The target was a CoA-binding protein from the Bacteroidota/Chlorobiota group, or possibly one domain of it. The binder was a 122-residue nanobody.

Target sequence: MGMKDILEKVNTIAVIGFSGDSNRPSNIIGKYLSEKGYKVYGVNPNLWRKKVDDVNIVKRISKLPEKIDLFNIFRNPEFLPEVVQEIAALPYKPHAIWTQLGVINAKAKAFAEENGIKYIEDECIYLIHRNEFK

Starting nanobody: QVQLQESGGGLVQAGGSLRLSCAASGNDFIVPLMGWYRQAPGKEREFVASINWDGSTKYADSVKGRFTISRDNAKNTVYLQMNSLKPEDTAVYYCAVKVAKLRPNGDEYSYWGQGTQVTVSS

Computed backbone of the complex, before any changes:
Amino acid sequence: MGMKDILEKVNTIAVIGFSGDSNRPSNIIGKYLSEKGYKVYGVNPNLWRKKVDDVNIVKRISKLPEKIDLFNIFRNPEFLPEVVQEIAALPYKPHAIWTQLGVINAKAKAFAEENGIKYIEDECIYLIHRNEFK
Amino acid sequence: QVQLQESGGGLVQAGGSLRLSCAASGNDFIVPLMGWYRQAPGKEREFVASINWDGSTKYADSVKGRFTISRDNAKNTVYLQMNSLKPEDTAVYYCAVKVAKLRPNGDEYSYWGQGTQVTVSS
């Protein structure tokens, strides 16, 4: 299943490392996806707001109030194994994990795939969506 | 890396209109903020207008109601529609953008255009 097919299939997206700063890519991209019809959650333990525009904020993956089809990750690569372990521990399996440009961790990728989770690495969901869905 | 191409300046009579544009090109970036500044001879550069990715705008008091800023996010292009031009609007107009690099994640840089001359004759 290619990147376009995944974006056509999913409805709920959690942006891991969502920023409250409107100048940061994780903020802009999360809002772009919301504007395009996805139900978008932001996960950030340091963000005091419960909502940023149309993006609902939770502090931890375990606090997400519904099943998430796609996890889009904007975290420092060194934290990826921990994040993927948290996702794999959920009582359901997402359609995909998708890491932003430069967010590369071979250990995390191997762990996700070992647990049967589709893993898109080092790709910008915004650039893919813009190019594929005009 | 990020290149700015400005256009639309020129000579116009008072009461006339001009439309400036500025396109940002390059790879793997997003443009959270785009704007225009101007500098008349012998004066300091001053803010004219800015527009965020979400379309929210800010204007200098001297241009409110006469100038309209807009952007096309797909083209990474900002426009300044300048109506009811006055001789006092004569200046070099500079495009300014804040760019967030998508690789490495989140680094921000400011870029300035070379400027385009707007001359409003009385």
């Amino acid at each position: 299943m290619g990147m376009k097919d995944i974006l056509e299939k999913v409805n709920t997206i959690a942006v891991i490392g969502f920023s409250g700063d409107s100048n940061r890519p994780s903020n802009i991209i999360g809002k772009y996806l919301s504007e395009k019809g996805y139900k978008v959650y932001g996960v950030n333990p340091n963000l005091w707001r419960k909502k940023v525009d149309d993006v609902n904020i939770v502090k931890r993956i375990s606090k997400l109030p519904e099943k998430i089809d796609l996890f889009n990750i904007f975290r420092n690569p060194e934290f990826l194994p921990e994040v993927v372990q948290e996702i794999a521990a959920l009582p359901y399996k997402p359609h995909a994990i998708w890491t932003q440009l430069g967010v590369i961790n071979a250990k995390a990728k191997a762990f996700a795939e070992e647990n049967g989770i589709k893993y898109i690495e080092d790709e910008c969901i915004y650039l893919i969506h813009r190019n594929e869905f005009k | 890396q990020v290149q700015l191409q400005e256009s639309g300046g020129g000579l116009v009579q008072a009461g006339g209109s001009l439309r400036l544009s500025c396109a940002a090109s390059g790879n793997d970036f997003i443009v959270p903020l785009m704007g225009w500044y101007r500098q008349a001879p012998g004066k300091e550069r001053e803010f004219v207008a800015s527009i965020n990715w979400d379309g929210s705008t800010k204007y200098a008091d001297s241009v409110k109601g006469r100038f309209t800023i807009s952007r096309d996010n797909a083209k990474n292009t900002v426009y300044l529609q300048m109506n009811s031009l006055k001789p006092e609007d004569t200046a070099v107009y500079y495009c300014a953008v804040k760019v967030a690099k998508l690789r490495p994640n989140g680094d921000e840089y400011s870029y300035w255009g070379q400027g385009t001359q707007v001359t409003v004759s009385s």

Numbering runs sequentially along each chain, without an antibody scheme. None of these binders was made or tested, and all structures and binding effects are predictions.

The site on the target combined helical residues (P25, I28, I29, Y32, Y126, L127, R130) with loop residues (S22, N23, R24, F74, Q100, L101, G102, D122, C124). In the starting model, nanobody I30 in CDR1 and W53 in CDR2 both lay against target I28 and Y126, while CDR3 reached across target R24, P25, L101, D122, C124 and L127.

## Candidate 1: A100->F

Binder A100, in CDR3, rested on target P25. Relative to the starting design, A100->F made the predicted interaction much weaker. The variant could not be placed reliably on the target, so its contacts were unknown. A phenyl ring may have been too large for a spot that had held a methyl group.

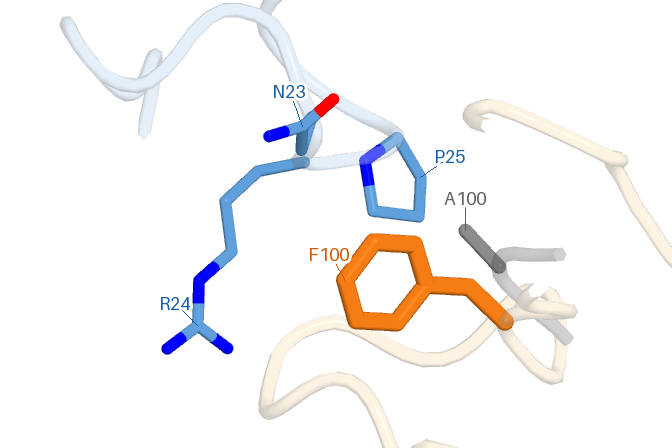
A100->F beside target N23, R24 and P25, with the old side chain in gray, the new one in orange and target residues in blue. These views use one predicted model apiece and draw its polar contacts as dashes; the discussion ignores those that don't recur across predictions.

## Candidate 2: L102->R

Binder L102, also in CDR3, sat against target P25, C124 and L127. The predicted affinity of the L102->R variant came out far behind that of the start. No dependable binding arrangement emerged. Putting a charge on this largely nonpolar patch was probably costly, since arginine would have to shed water for little in return.

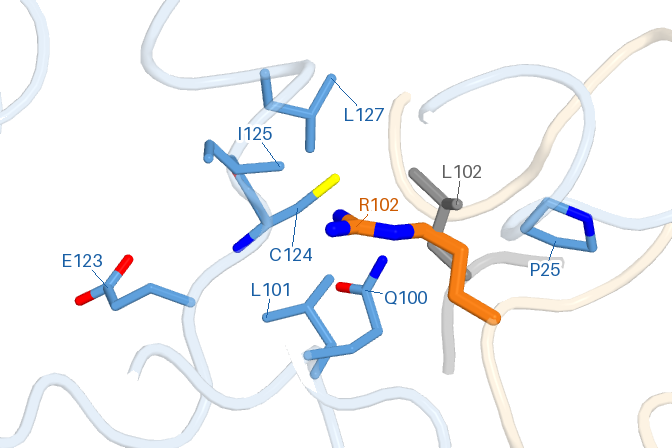
L102->R, laid onto the earlier design's pose, with target P25, C124, L127 and their neighbours.

## Candidate 3: P32->R

In CDR1, P32 touched target N23 and I28. The computed consequence of P32->R for complex formation was a large loss, and the starting design was kept. The nanobody's position became uncertain. Arginine may have crowded the interface, or the loop may have needed proline's rigidity.

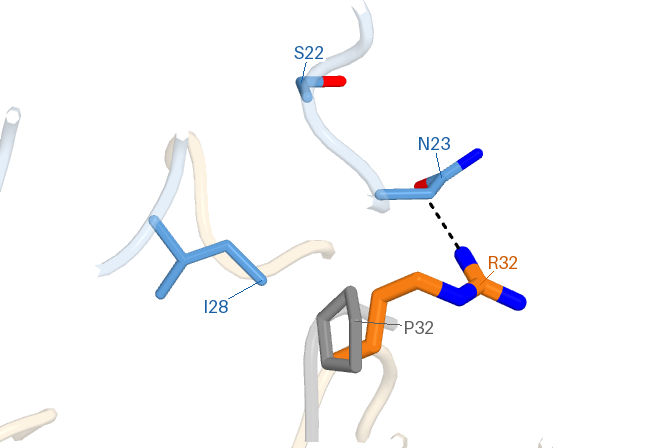
P32->R with target S22, N23 and I28.

## Candidate 4: W53->F

The CDR2 residue W53 leaned on target I28 and Y126. Swapping in W53->F left the nanobody a stronger predicted binder, and this became the best design so far. F53 kept both contacts and added target Y32. The smaller ring seemed to fit better among the isoleucine and the two tyrosines.

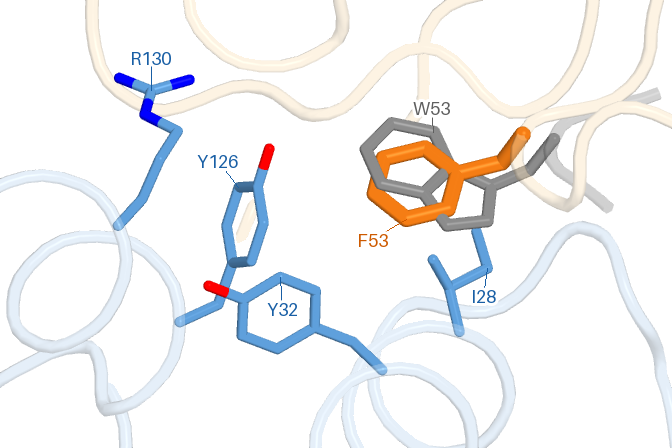
W53->F with target I28, Y32, Y126 and R130.

## Candidate 5: R103->S

Binder R103, in CDR3, lay along target L101 and formed a salt bridge with target D122. Relative to the best design so far, R103->S weakened the modelled interaction. Serine only grazed L101, and the salt bridge was gone. Binder P104 gained a contact with target G102, which apparently did not compensate.

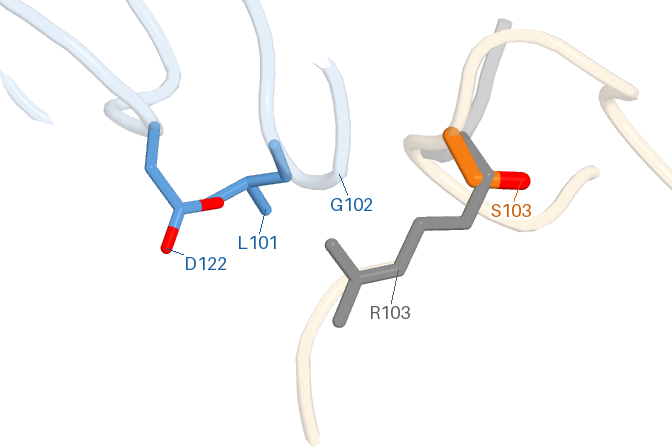
R103->S with target L101, G102 and D122.

## Candidate 6: F53->M/K98->R

Binder F53 contacted target I28, Y32 and Y126, while K98 in CDR3 only brushed target N23. In predicted affinity, F53->M/K98->R fell behind the best design so far.

M53 kept the same partners, R98 hydrogen-bonded to N23, and binder L102 reached target L101. Binder P32 lost its contact with N23, and binder E108 no longer sat near the like charge of target D21. Flexible methionine may have been a poor substitute for a flat ring, but the two mutations could not be judged separately.

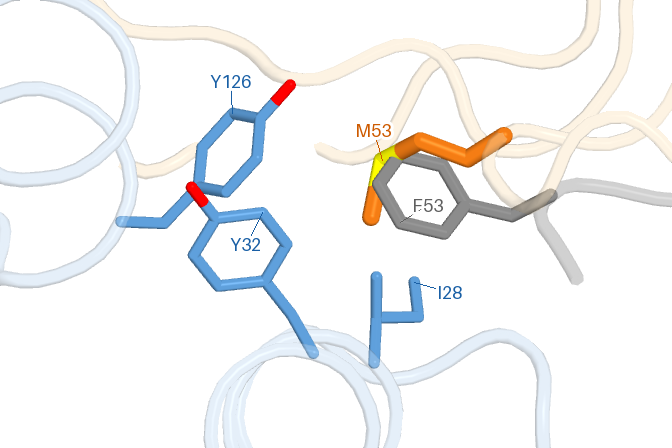
F53->M with target I28, Y32 and Y126.

## Candidate 7: D28->E/L33->S

Both mutations fell in CDR1, where D28 touched target L101 and L33 had no lasting contact with the target. For complex formation, D28->E/L33->S brought a predicted gain, and both were carried forward with F53.

E28 still touched L101, and S33 stayed off the target, so the contacts did not explain the gain. The longer acid or a change in loop shape could have contributed.

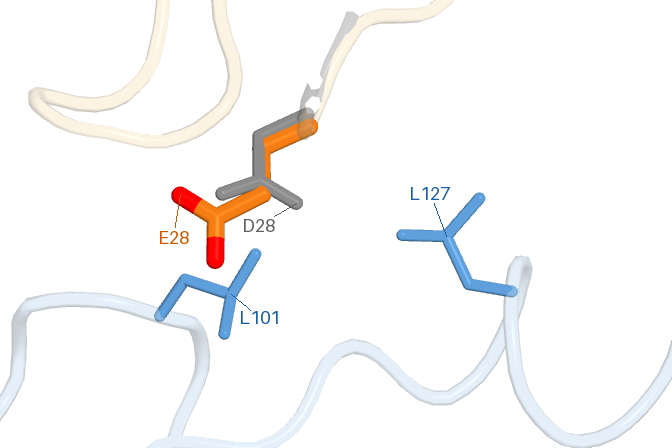
D28->E with target L101 and L127.

## Candidate 8: E28->D/F53->W

Binder E28 lay on target L101, and F53 on target I28, Y32 and Y126. Swapping in E28->D/F53->W, which restored two starting residues, gave a much weaker predicted binder than the best design so far.

D28 kept L101, while W53 kept I28 and Y126 but lost Y32. This agreed with candidate 4, though the share due to position 28 was unknown. S33, the only mutation left, did not sustain the improvement by itself.

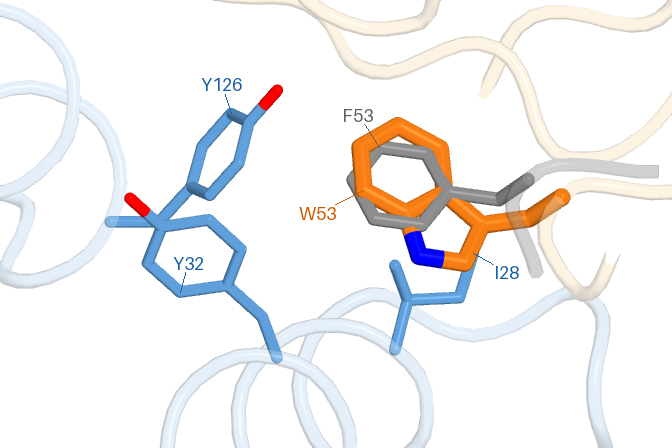
F53->W with target I28, Y32 and Y126.

## Candidate 9: A100->F

Binder A100 still rested on target P25 in the design carrying E28, S33 and F53. Against that design, A100->F made the computed interaction far weaker. This time the ring could be located, lying on target R24 and P25. Its failure in two backgrounds suggested that bulk here disturbed the seating of CDR3, even when it touched more of the target.

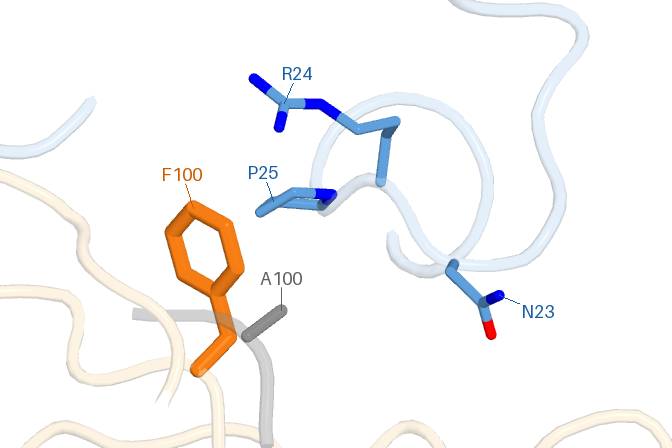
A100->F with target N23, R24 and P25.

## Candidate 10: R103->Y

Binder R103 paired with target D122 and lay against target L101. The modelled affinity of the R103->Y variant trailed the best design so far by a wide margin. Tyrosine covered target L101 and G102 but could not form the salt bridge. Aromatic surface appeared to be no replacement for the charge.

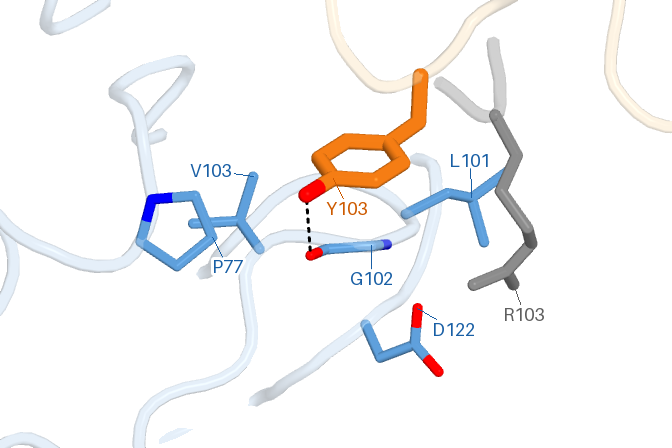
R103->Y with target P77, L101, G102, V103 and D122.

## Candidate 11: R103->I

The same arginine, with its contacts to target L101 and D122, was changed to a branched hydrophobic residue. The predicted effect of R103->I on complex formation was a large loss.

Isoleucine held on to L101. Binder L102 gained a backbone hydrogen bond to target Q100, and binder P104 met target F74 and V103. The missing salt bridge probably outweighed these additions.

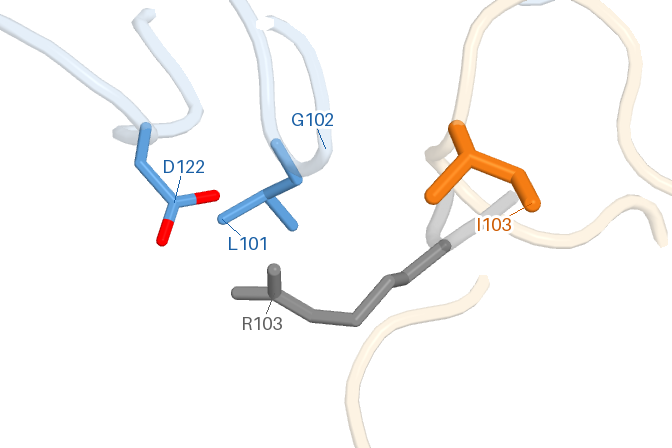
R103->I with target L101, G102 and D122.

## Candidate 12: E108->N

Binder E108, in CDR3, made only glancing contact with target N23. Swapping in E108->N produced a stronger predicted binder, which became the best design so far. N108 formed a hydrogen bond to the backbone of N23, a plausible source of the gain. Removing a negative charge may also have helped, since E108 had been close to target D21 in the starting model.

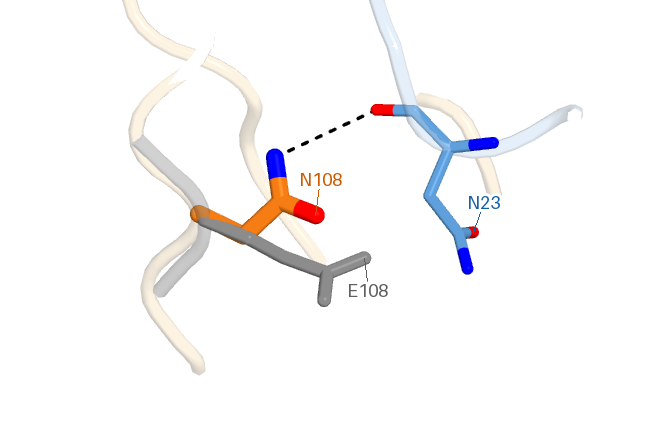
E108->N with target N23.

## Candidate 13: R103->Q

In the design that now included N108, binder R103 still engaged target L101 and D122. Relative to that design, R103->Q weakened the predicted interaction. Glutamine scarcely reached target L101 and G102, although binder L102 picked up target L101 and binder P104 picked up target V103. A long but neutral polar side chain seemed unable to stand in for the ion pair.

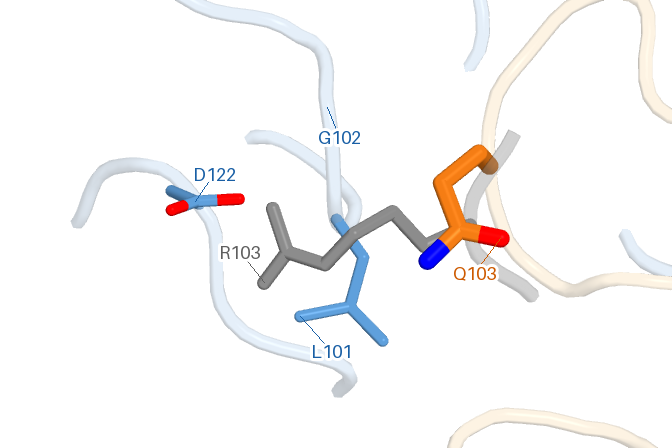
R103->Q with target L101, G102 and D122.

## Candidate 14: K101->I

Binder K101, in CDR3, only skimmed target P25. The computed affinity of the K101->I variant came out behind the best design so far. Isoleucine touched P25 just as lightly, and binder P104 gained target G102. These contacts offered no clear reason for the loss.

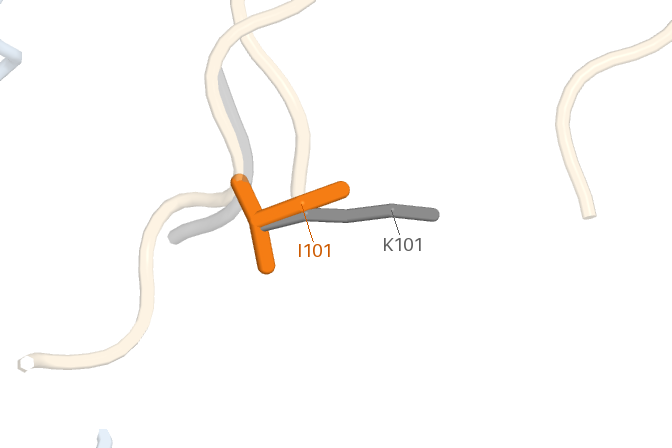
K101->I, with no target residue close enough to be drawn.

## Candidate 15: N108->Y

Binder N108 hydrogen-bonded to the backbone of target N23. N108->Y made about no difference to predicted complex formation, and N108 was retained. Tyrosine hydrogen-bonded to target D21 and spread over D21, N23 and R24. The two neutral polar residues apparently offered different contacts of similar worth.

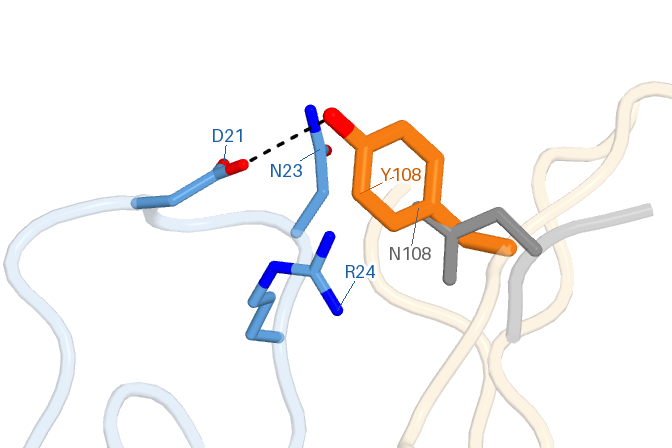
N108->Y with target D21, N23 and R24.

## Candidate 16: N105->R/G106->L

In CDR3, N105 nestled against target P25, F74 and Q100, and G106 made a backbone hydrogen bond to target R24. With N105->R/G106->L swapped in, the nanobody was expected to bind more weakly than the best design so far.

R105 merely brushed target N76 and P77, and L106 had no persistent contact. The larger side chains may have displaced this stretch of the loop, though neither could be blamed alone.

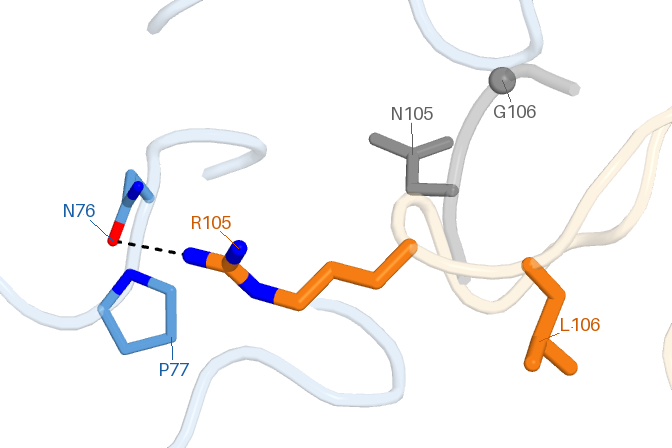
N105->R/G106->L, with the old binder laid onto the new pose, beside target N76 and P77.

## Candidate 17: G106->H

Binder G106, with its backbone hydrogen bond to target R24, was next mutated alone. Relative to the best design so far, G106->H left the modelled interaction about as strong, and glycine stayed. Histidine lay on target P25 in place of the R24 bond, and binder L102 gained a backbone hydrogen bond to target Q100. The exchange seemed to balance, suggesting that glycine was not essential here.

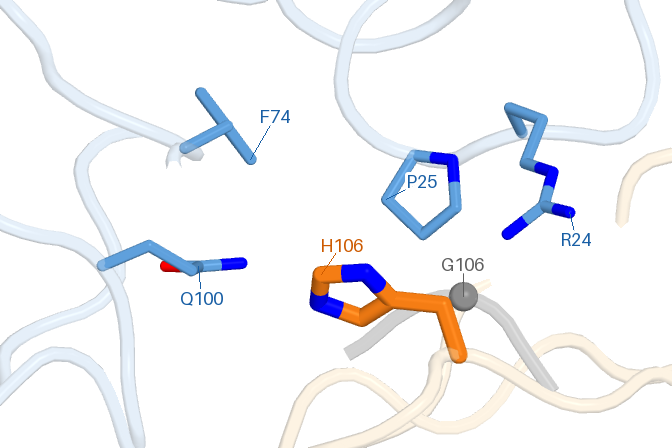
G106->H with target R24, P25, F74 and Q100.

## Candidate 18: K101->V

Binder K101 had only its marginal contact with target P25. The predicted affinity of the K101->V variant fell far behind the best design so far. Valine likewise grazed P25, and binder P104 gained target V103, which did not account for the drop. Valine and isoleucine both remove a positive charge and branch close to the backbone, so either electrostatics or loop shape could have been responsible.

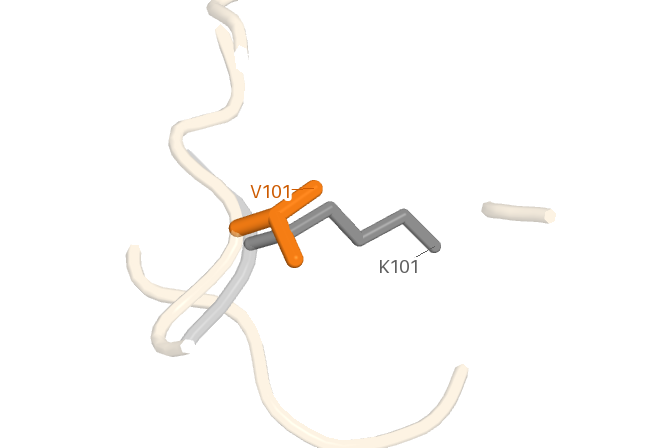
K101->V, with no target residue near enough to be shown.

## The best design and what the target favored

The best design overall was candidate 12, which carried D28->E/L33->S/W53->F/E108->N. It was predicted to bind far better than the start, and its interface was modelled with confidence.

Final nanobody: QVQLQESGGGLVQAGGSLRLSCAASGNEFIVPSMGWYRQAPGKEREFVASINFDGSTKYADSVKGRFTISRDNAKNTVYLQMNSLKPEDTAVYYCAVKVAKLRPNGDNYSYWGQGTQVTVSS

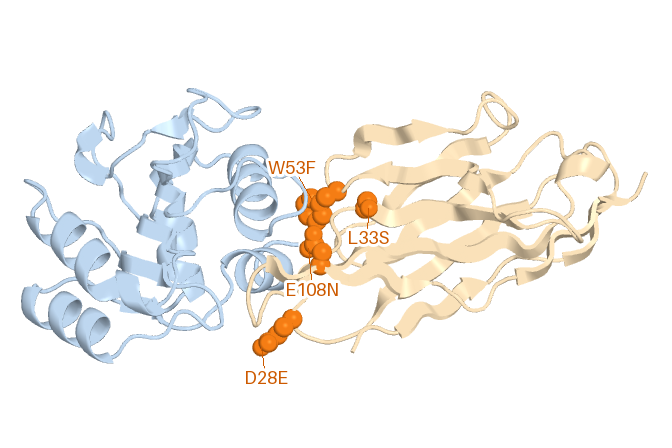
The whole final complex, with the target in pale blue, the binder in pale orange and the side chains that differ from the start as orange spheres.

The predictions favored close-fitting nonpolar side chains on the target's helices. Binder I30 and F53 covered target I28 and Y126, with phenylalanine also reaching Y32 where tryptophan did not. Binder P32 met target N23 and I28, a small A100 sat on target P25, and L102 lay against target P25, C124 and L127.

Around these contacts, the models favored arginine at binder position 103, most likely for its salt bridge to target D122, since serine, glutamine, tyrosine and isoleucine all fell short. Binder position 108 suited a neutral hydrogen-bonding residue, either asparagine or tyrosine. Binder N105 lay on target P25, F74 and Q100, and the position after it accepted glycine or histidine. Binder E28, on target L101, was favored together with S33, and lysine was preferred at binder position 101 despite its slight contact.

The predictions argued against arginine at binder positions 32 or 102, a bulky ring at 100, isoleucine or valine at 101, a neutral residue at 103, and the pairs F53->M/K98->R and N105->R/G106->L. Several of these added contacts and still lowered predicted binding, so fit and charge pairing appeared to matter more than touching more of the target.